The target is a protein tyrosine phosphatase from unclassified Paracoccaceae.

Target sequence: MGEAAAMRGIGQRLSDWKAQYNVVPVCPRTEARAQIYVNWFDHGFARQRWTNADVVAPGVIRSNHPTRARLEVLAAAGLNSVLSLRGAKPTAHYHLEVKACRELGLAFVPVGLSDRRAPRPEHFRMLIGAFHSIEKPFLMHCKAGADRAGLAAAIYLIEIEGRPFAEARGMLSARYGHLRRSKAGILDAVLDAYGHRLALGPISVLDWAETEYDPQAITGQFKARRRFRQREEAPGGVPAMH

Starting minibinder: MKKYTKEELKKIQEELKEKAKEKYPEALKKMSFFSVVAVMSDDKEYREESIILLRYWFENPDYDLL

Here is the predicted structure of the unmutated complex.
Amino acid sequence: MGEAAAMRGIGQRLSDWKAQYNVVPVCPRTEARAQIYVNWFDHGFARQRWTNADVVAPGVIRSNHPTRARLEVLAAAGLNSVLSLRGAKPTAHYHLEVKACRELGLAFVPVGLSDRRAPRPEHFRMLIGAFHSIEKPFLMHCKAGADRAGLAAAIYLIEIEGRPFAEARGMLSARYGHLRRSKAGILDAVLDAYGHRLALGPISVLDWAETEYDPQAITGQFKARRRFRQREEAPGGVPAMH
Amino acid sequence: MKKYTKEELKKIQEELKEKAKEKYPEALKKMSFFSVVAVMSDDKEYREESIILLRYWFENPDYDLL
Repeated sequence: MGEAAAMRGIGQRLSDWKAQYNVVPVCPRTEARAQIYVNWFDHGFARQRWTNADVVAPGVIRSNHPTRARLEVLAAAGLNSVLSLRGAKPTAHYHLEVKACRELGLAFVPVGLSDRRAPRPEHFRMLIGAFHSIEKPFLMHCKAGADRAGLAAAIYLIEIEGRPFAEARGMLSARYGHLRRSKAGILDAVLDAYGHRLALGPISVLDWAETEYDPQAITGQFKARRRFRQREEAPGGVPAMH
Repeated sequence: MKKYTKEELKKIQEELKEKAKEKYPEALKKMSFFSVVAVMSDDKEYREESIILLRYWFENPDYDLL
């Protein structure tokens, strides 16, 4: 049995292994296998190369969760700091990122936000405090780079750069894959609540967050809007109007 | 350290953009040039070009990338 024959045997086993996952999804088991095929052998891996990277401001960039290789490139180019909006968590991704940043000489700043809940006032204080102290150039990121990174980037532009609300609002948008109609739309509700208040007179994001911000009220209104939309879309349903 | 003229940087940028269109056409449809540089830096072949453009921007943050 030559090396060429053994290599062909390995190639056939890999092909057979791949084939078991390339199935028509007609039940929960085949749906799981089809999802594995998409993630590993089709467009799933192409999406893994999607960085969702963009410029926020001079010396400030945003992205999805960076690979080790991207951190190496950024460090070699002169990045100083990484702001993780995924926070400090007992997870493999957190520990690997901390290790990579330490080895590359990057300052690592975790400020955890949720993409499914309104931030608490202390989250704004921590985030804005980090923006004031973090050494540029810096990268801010979350998992997908769409929701938490978008909210944080908008806050940075308003609070630190003094940019108009309408301009900063674009950081949380479909351009980055943010879906306003999803549960992540709570972040739109938060940002828009600040924007509505700002229209009545000047107030910083931090002052608003520590005084007038009511995350429970915003959450209740957001959930009510979703329930109303669901009833309007029900078969034979009549919109609930006042 | 080699200094690059704006013309040389623009040439590097256009070459990188052409290769990105070839290798990642679906990802490019929704990406800024900066995100293209970040994606191409994952490829060893284009890593040096990506670092050159990123370093220029980090050193000149008031300038737009070309």

All structures and effects on binding described here come from computation, not experiment.

## Mutant 1: M31D

With M31D, the modelled interface improves. The binder's loop methionine lies against target W50, whereas the aspartate finds no lasting partner. Elsewhere, binder L54 gains target L74 and binder V39 loses target T51. A charged group may suit an exposed loop, but the contacts do not clearly explain the gain. This mutant becomes the working design.

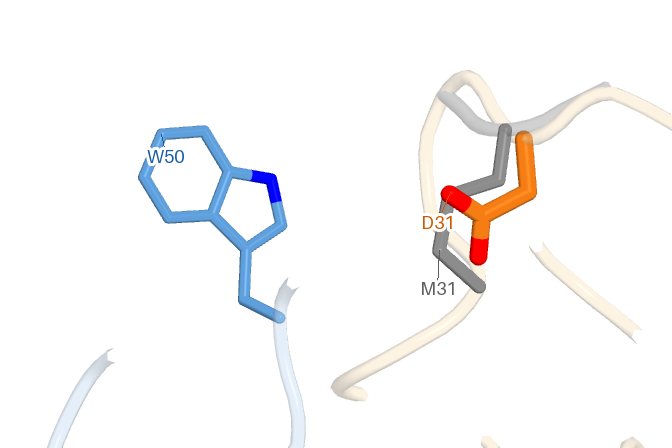
M31D beside target W50, with the old side chain gray, the new one orange and target residues blue. Dashes in these pictures mark polar contacts in a single prediction; only those that persist from model to model count as bonds in the text.

## Mutant 2: F58N

F58N comes out far behind in the prediction. The phenylalanine, in the binder's fourth helix, covers target A77, G78, L79 and P137; with asparagine, no reliable binding arrangement emerges. A small polar amide is probably a poor cover for this nonpolar patch. F58 stays.

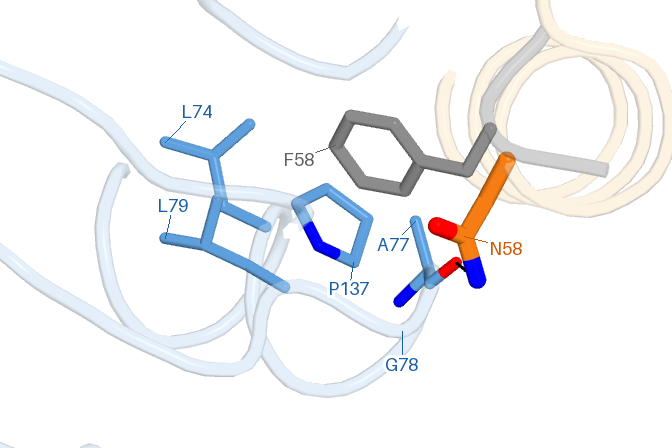
F58N with target L74, A77, G78, L79 and P137.

## Mutant 3: K30A

K30A leaves the prediction essentially unchanged. The lysine in the binder's second helix only grazes target R175, and alanine makes no persistent contact, while binder F34 loses target A53. The lysine side chain appears to contribute little, and the substitution is not adopted.

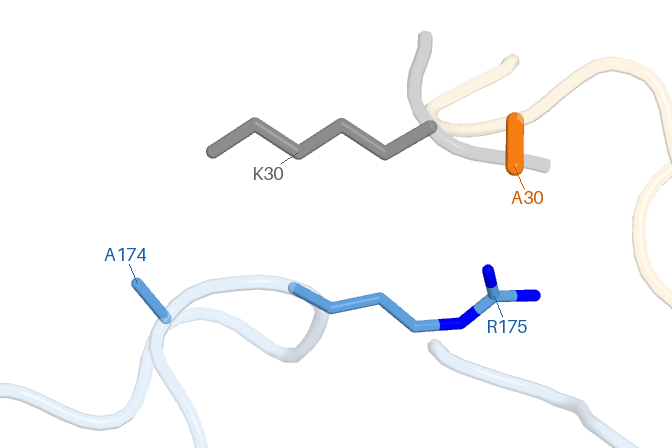
K30A near target A174 and R175.

## Mutant 4: L54K

The modelled interface deteriorates sharply with L54K. This leucine in the binder's fourth helix rests on target L74 and A77, and the lysine mutant cannot be placed with confidence. Burying a charge against those nonpolar side chains is likely to be costly. The leucine remains.

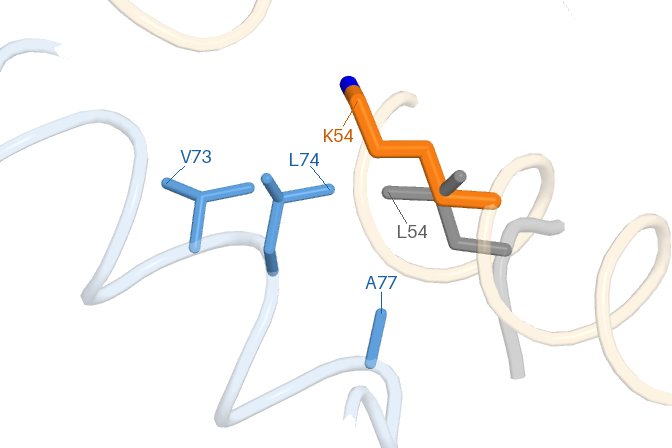
L54K with target V73, L74 and A77.

## Mutant 5: A38H

A38H comes out about level in the prediction. Alanine in the binder's third helix touches only target T51, while histidine also reaches target A53 and L74. Binder S35, V39 and F58 gain contacts too, but binder L54 loses target L74 and A77. The gains and losses may cancel, and the working design keeps A38.

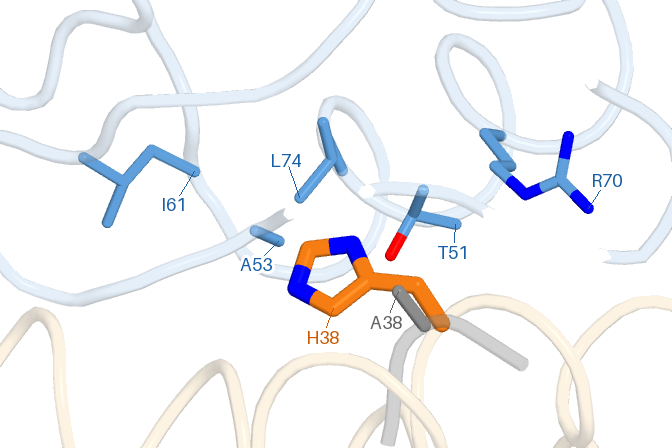
A38H among target T51, A53, I61, R70 and L74.

## Mutant 6: F58Y

F58Y falls far behind in the prediction. Tyrosine retains the ring that covers target A77, G78, L79 and P137, yet the binder has no dependable placement. The added hydroxyl may crowd the site or be buried without a partner, so an aromatic ring alone does not seem sufficient. The substitution is dropped.

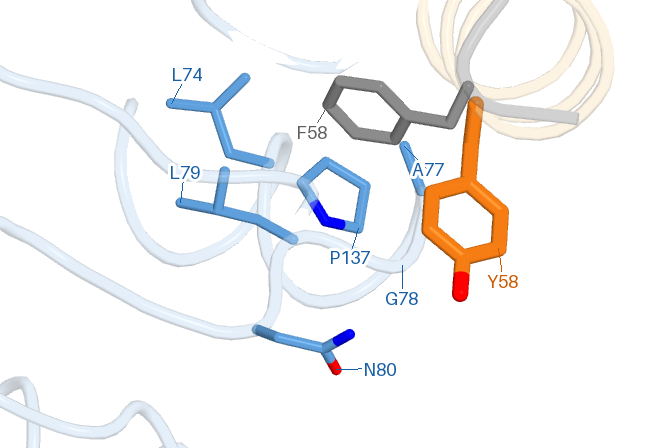
F58Y with target L74, A77, G78, L79, N80 and P137.

## Mutant 7: I51M+F58I

With I51M+F58I, the modelled interface deteriorates greatly. Both sit in the binder's fourth helix. M51 keeps target A76 and A77 but loses V73. I58 retains only P137 of the phenylalanine's target partners and adds a backbone hydrogen bond to target G59. The binder shifts, and its R47 loses a salt bridge to target E72. Poorer nonpolar packing is a plausible cause, but neither substitution can be blamed individually, and neither is kept.

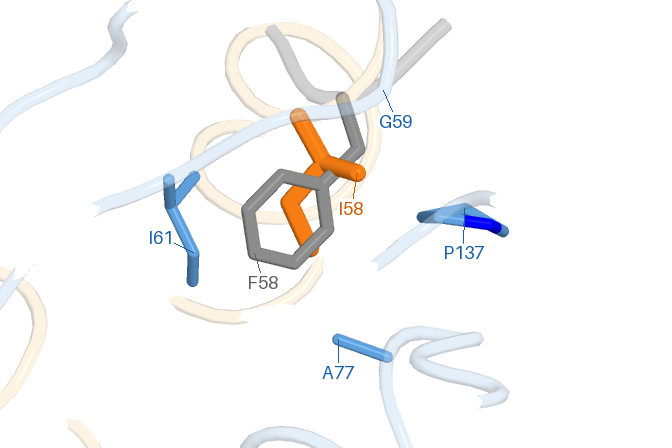
F58I with target G59, I61, A77 and P137, the old binder overlaid on the new pose.

## Mutant 8: R47Y

R47Y comes out behind in the prediction. Arginine in the binder's fourth helix pairs with target E72 and leans on target V73. Tyrosine preserves only the V73 contact, and binder I51 loses target A76. The missing positive charge probably matters, so R47 stays.

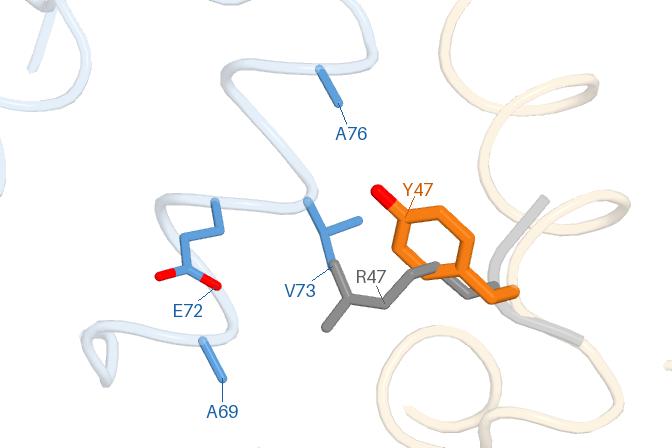
R47Y with target A69, E72, V73 and A76.

## Mutant 9: F58L

The modelled interface deteriorates with F58L. Leucine keeps target A77 and P137, adds target I61 and a backbone hydrogen bond to G59, but gives up G78 and L79. Binder R47 also loses its salt bridge. Leucine does less harm than asparagine or tyrosine, suggesting that this site wants a purely nonpolar side chain and is better filled by phenylalanine, which is retained.

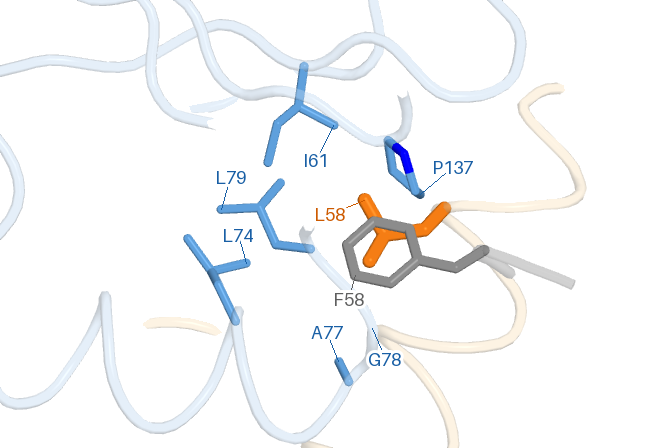
F58L with target I61, L74, A77, G78, L79 and P137.

## Mutant 10: I51T+Y63F

I51T+Y63F comes out far behind in the prediction, with no trustworthy placement of the binder. Binder I51 normally covers target V73, A76 and A77, whereas binder Y63 lies in a loop without a stable target contact. The smaller, more polar threonine is the likelier cause, though the pairing leaves this unproven. Both substitutions are discarded.

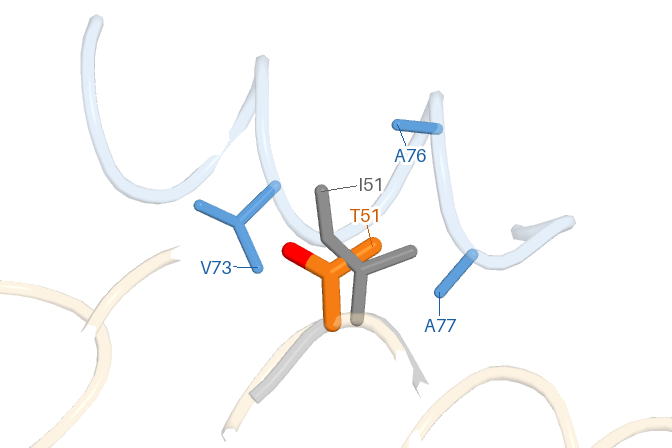
I51T with target V73, A76 and A77.

## Mutant 11: S35G+A38I

S35G+A38I comes out ahead in the prediction. In the binder's third helix, glycine, like serine, only brushes target T51 and A53, while isoleucine extends the alanine's reach from target T51 to R70 and L74. Binder D31 now hydrogen bonds to target T51, although binder D42 and R47 lose their salt bridges. Fuller nonpolar packing may outweigh those losses, but the credit belongs to the pair. Both enter the working design.

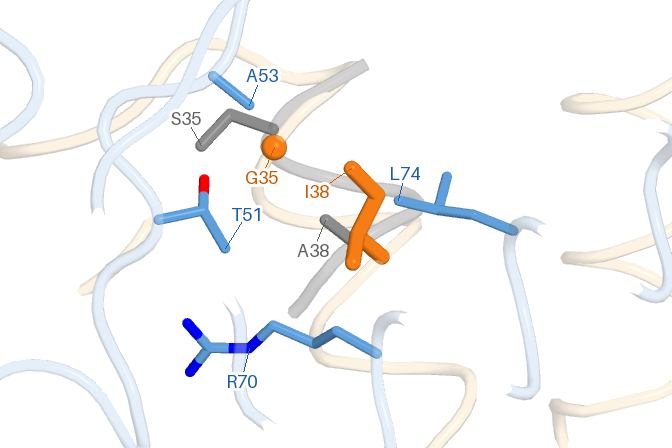
S35G+A38I with target T51, A53, R70 and L74.

## Mutant 12: S41R

With S41R, the modelled interface deteriorates. Serine in the binder's third helix touches target V73, and arginine adds target A69. Binder I51 regains target V73, but binder I38 loses target T51. The long, positive side chain may disturb nearby packing or sit unfavorably close to target R70. S41 stays.

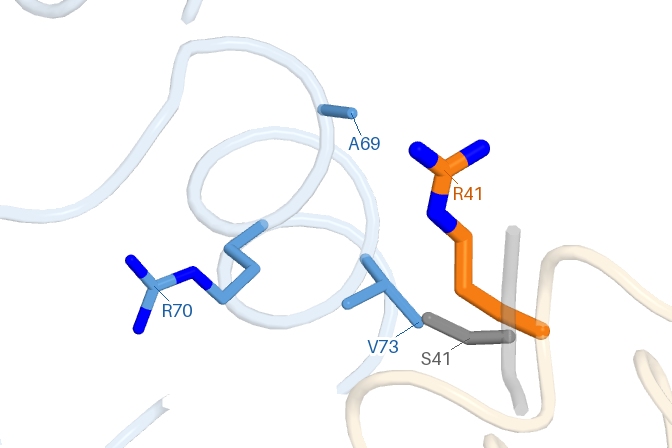
S41R with target A69, R70 and V73.

## Mutant 13: R47V+R55M

R47V+R55M ends up far behind in the prediction. Both arginines belong to the binder's fourth helix. R47 by now only skims target E72 and V73, and valine holds neither. M55 keeps target A77 but cannot make the arginine's hydrogen bond to the target A76 backbone. Binder I38 also loses target T51. This mutant cannot separate the two effects and is set aside.

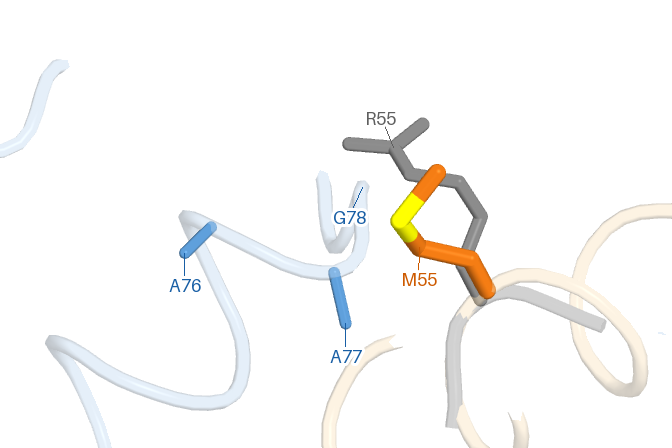
R55M of the double mutant, with target A76, A77 and G78.

## Mutant 14: R55M

R55M alone comes out behind in the prediction. Again the contact with target A77 survives and the hydrogen bond to target A76 disappears; binder V39 also loses target R49. A side-chain donor seems valuable at this end of the target helix, so R55 is kept. The larger drop in mutant 13 suggests that R47V adds a cost of its own.

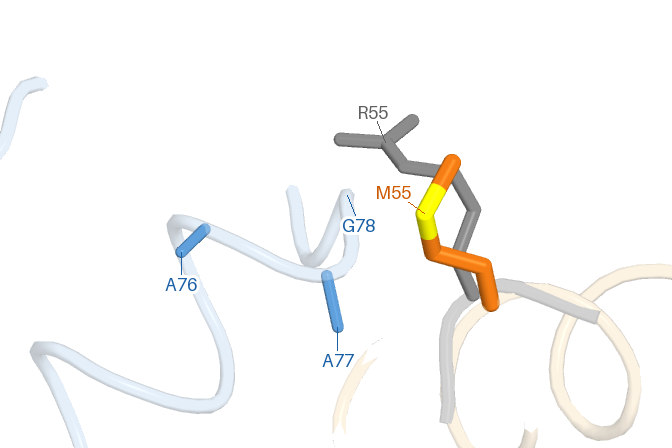
R55M with target A76, A77 and G78.

## Mutant 15: R47M

The modelled interface also deteriorates with R47M. The arginine's faint contacts with target E72 and V73 give way to no consistent contact, a change too small to explain much. Every replacement tried here removes a positive charge, so attraction to E72 may help even without a firm salt bridge. R47 remains.

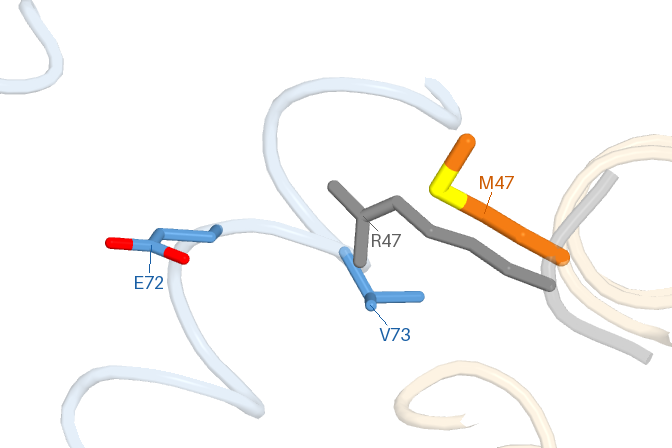
R47M near target E72 and V73.

## Mutant 16: W57M

W57M comes out ahead in the prediction. This tryptophan in the binder's fourth helix touches target V55, G59 and I61 in the starting design, but has no steady partner in the working design. Methionine just reaches target V55, and binder P61 gains target A57. The slimmer side chain may let the neighboring loop settle closer. M57 is carried forward.

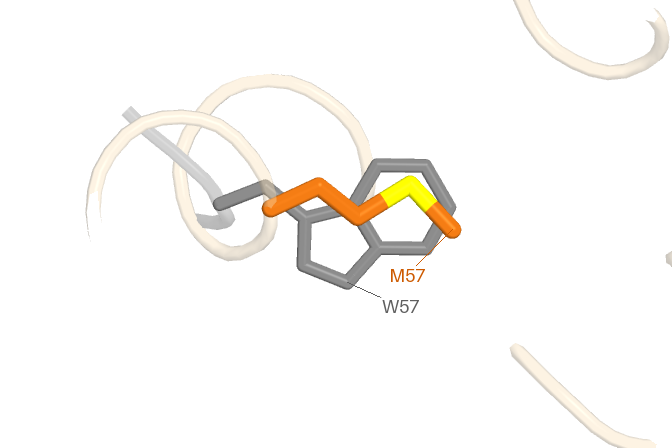
W57M, with no target residue close enough to be drawn.

## Mutant 17: D42E

With D42E, the modelled interface improves. Aspartate in the binder's third helix makes only glancing contact with target A69 and V73. Glutamate lies against both, and against target R70, restoring the salt bridge lost in mutant 11. The extra methylene apparently supplies the necessary reach while preserving the charge. E42 joins the working design.

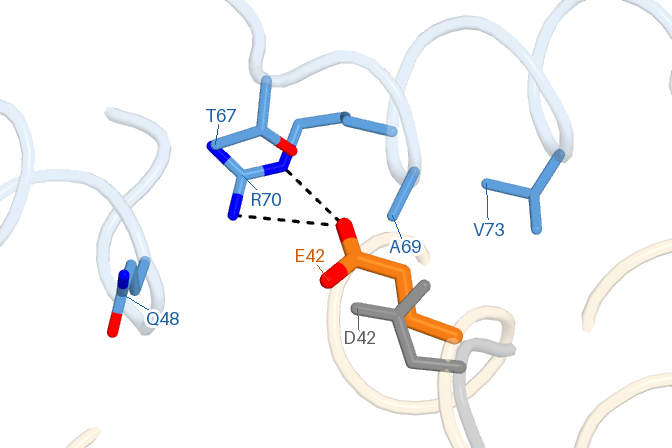
D42E with target Q48, T67, A69, R70 and V73.

## Mutant 18: M57W+P61K

M57W+P61K comes out far behind in the prediction. The restored tryptophan finds no lasting partner. Binder P61 sits against target V55, A57 and P58, of which lysine retains only P58, and binder K30 loses a backbone hydrogen bond to target W50. Proline's compact, rigid ring probably suits this surface better, but the pair also undoes a favorable substitution, so the cost cannot be assigned to P61K alone. Neither is adopted.

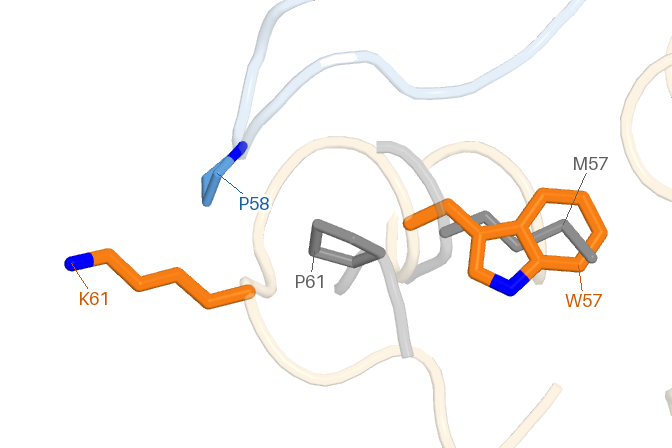
M57W+P61K with target P58, the old binder overlaid on the new pose.

## What the target wants

The best design is mutant 17, which carries M31D+S35G+A38I+D42E+W57M. It comes out far ahead of the starting design in the prediction, and its interface is modelled with confidence.

Final sequence: MKKYTKEELKKIQEELKEKAKEKYPEALKKDSFFGVVIVMSEDKEYREESIILLRYMFENPDYDLL

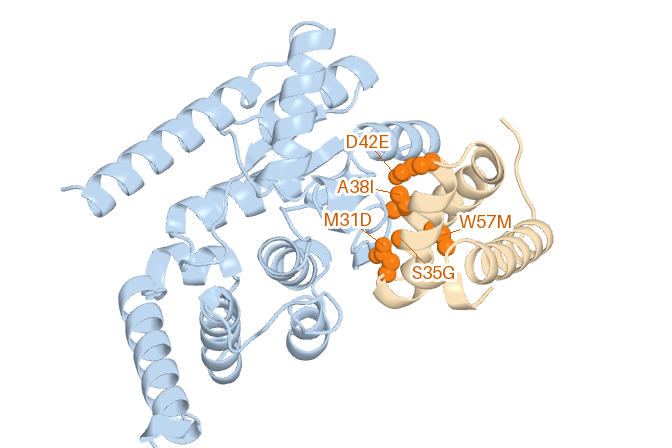
The final complex, with the target pale blue, the binder pale orange and side chains that differ from the start as orange spheres.

The predictions favor a nonpolar core on the binder. F58 covers target I61, L74, A77, L79 and P137, and is preferred to every alternative tried. Binder L54 and I51 rest on the target helix around A77, while binder I38, introduced together with G35, bridges target T51, R70 and L74. Binder F34, never varied, lies over target A53, D54, V55 and I61. At the edge, the models favor methionine over tryptophan at binder position 57, with binder P61 against target V55, A57 and P58.

Around this core, the predictions favor well-placed polar groups on the binder: E42 to reach target R70, R55 to hydrogen bond to the target A76 backbone, and R47, probably for its charge. Binder D31 ends up hydrogen bonding to the target loop from T51 to A53. The changes to avoid, by these predictions, are polar or smaller side chains at binder position 58, lysine at 54, arginine at 41 and uncharged replacements at 47 or 55. Replacing binder I51 or P61 also looks risky, although each is changed only in double mutants.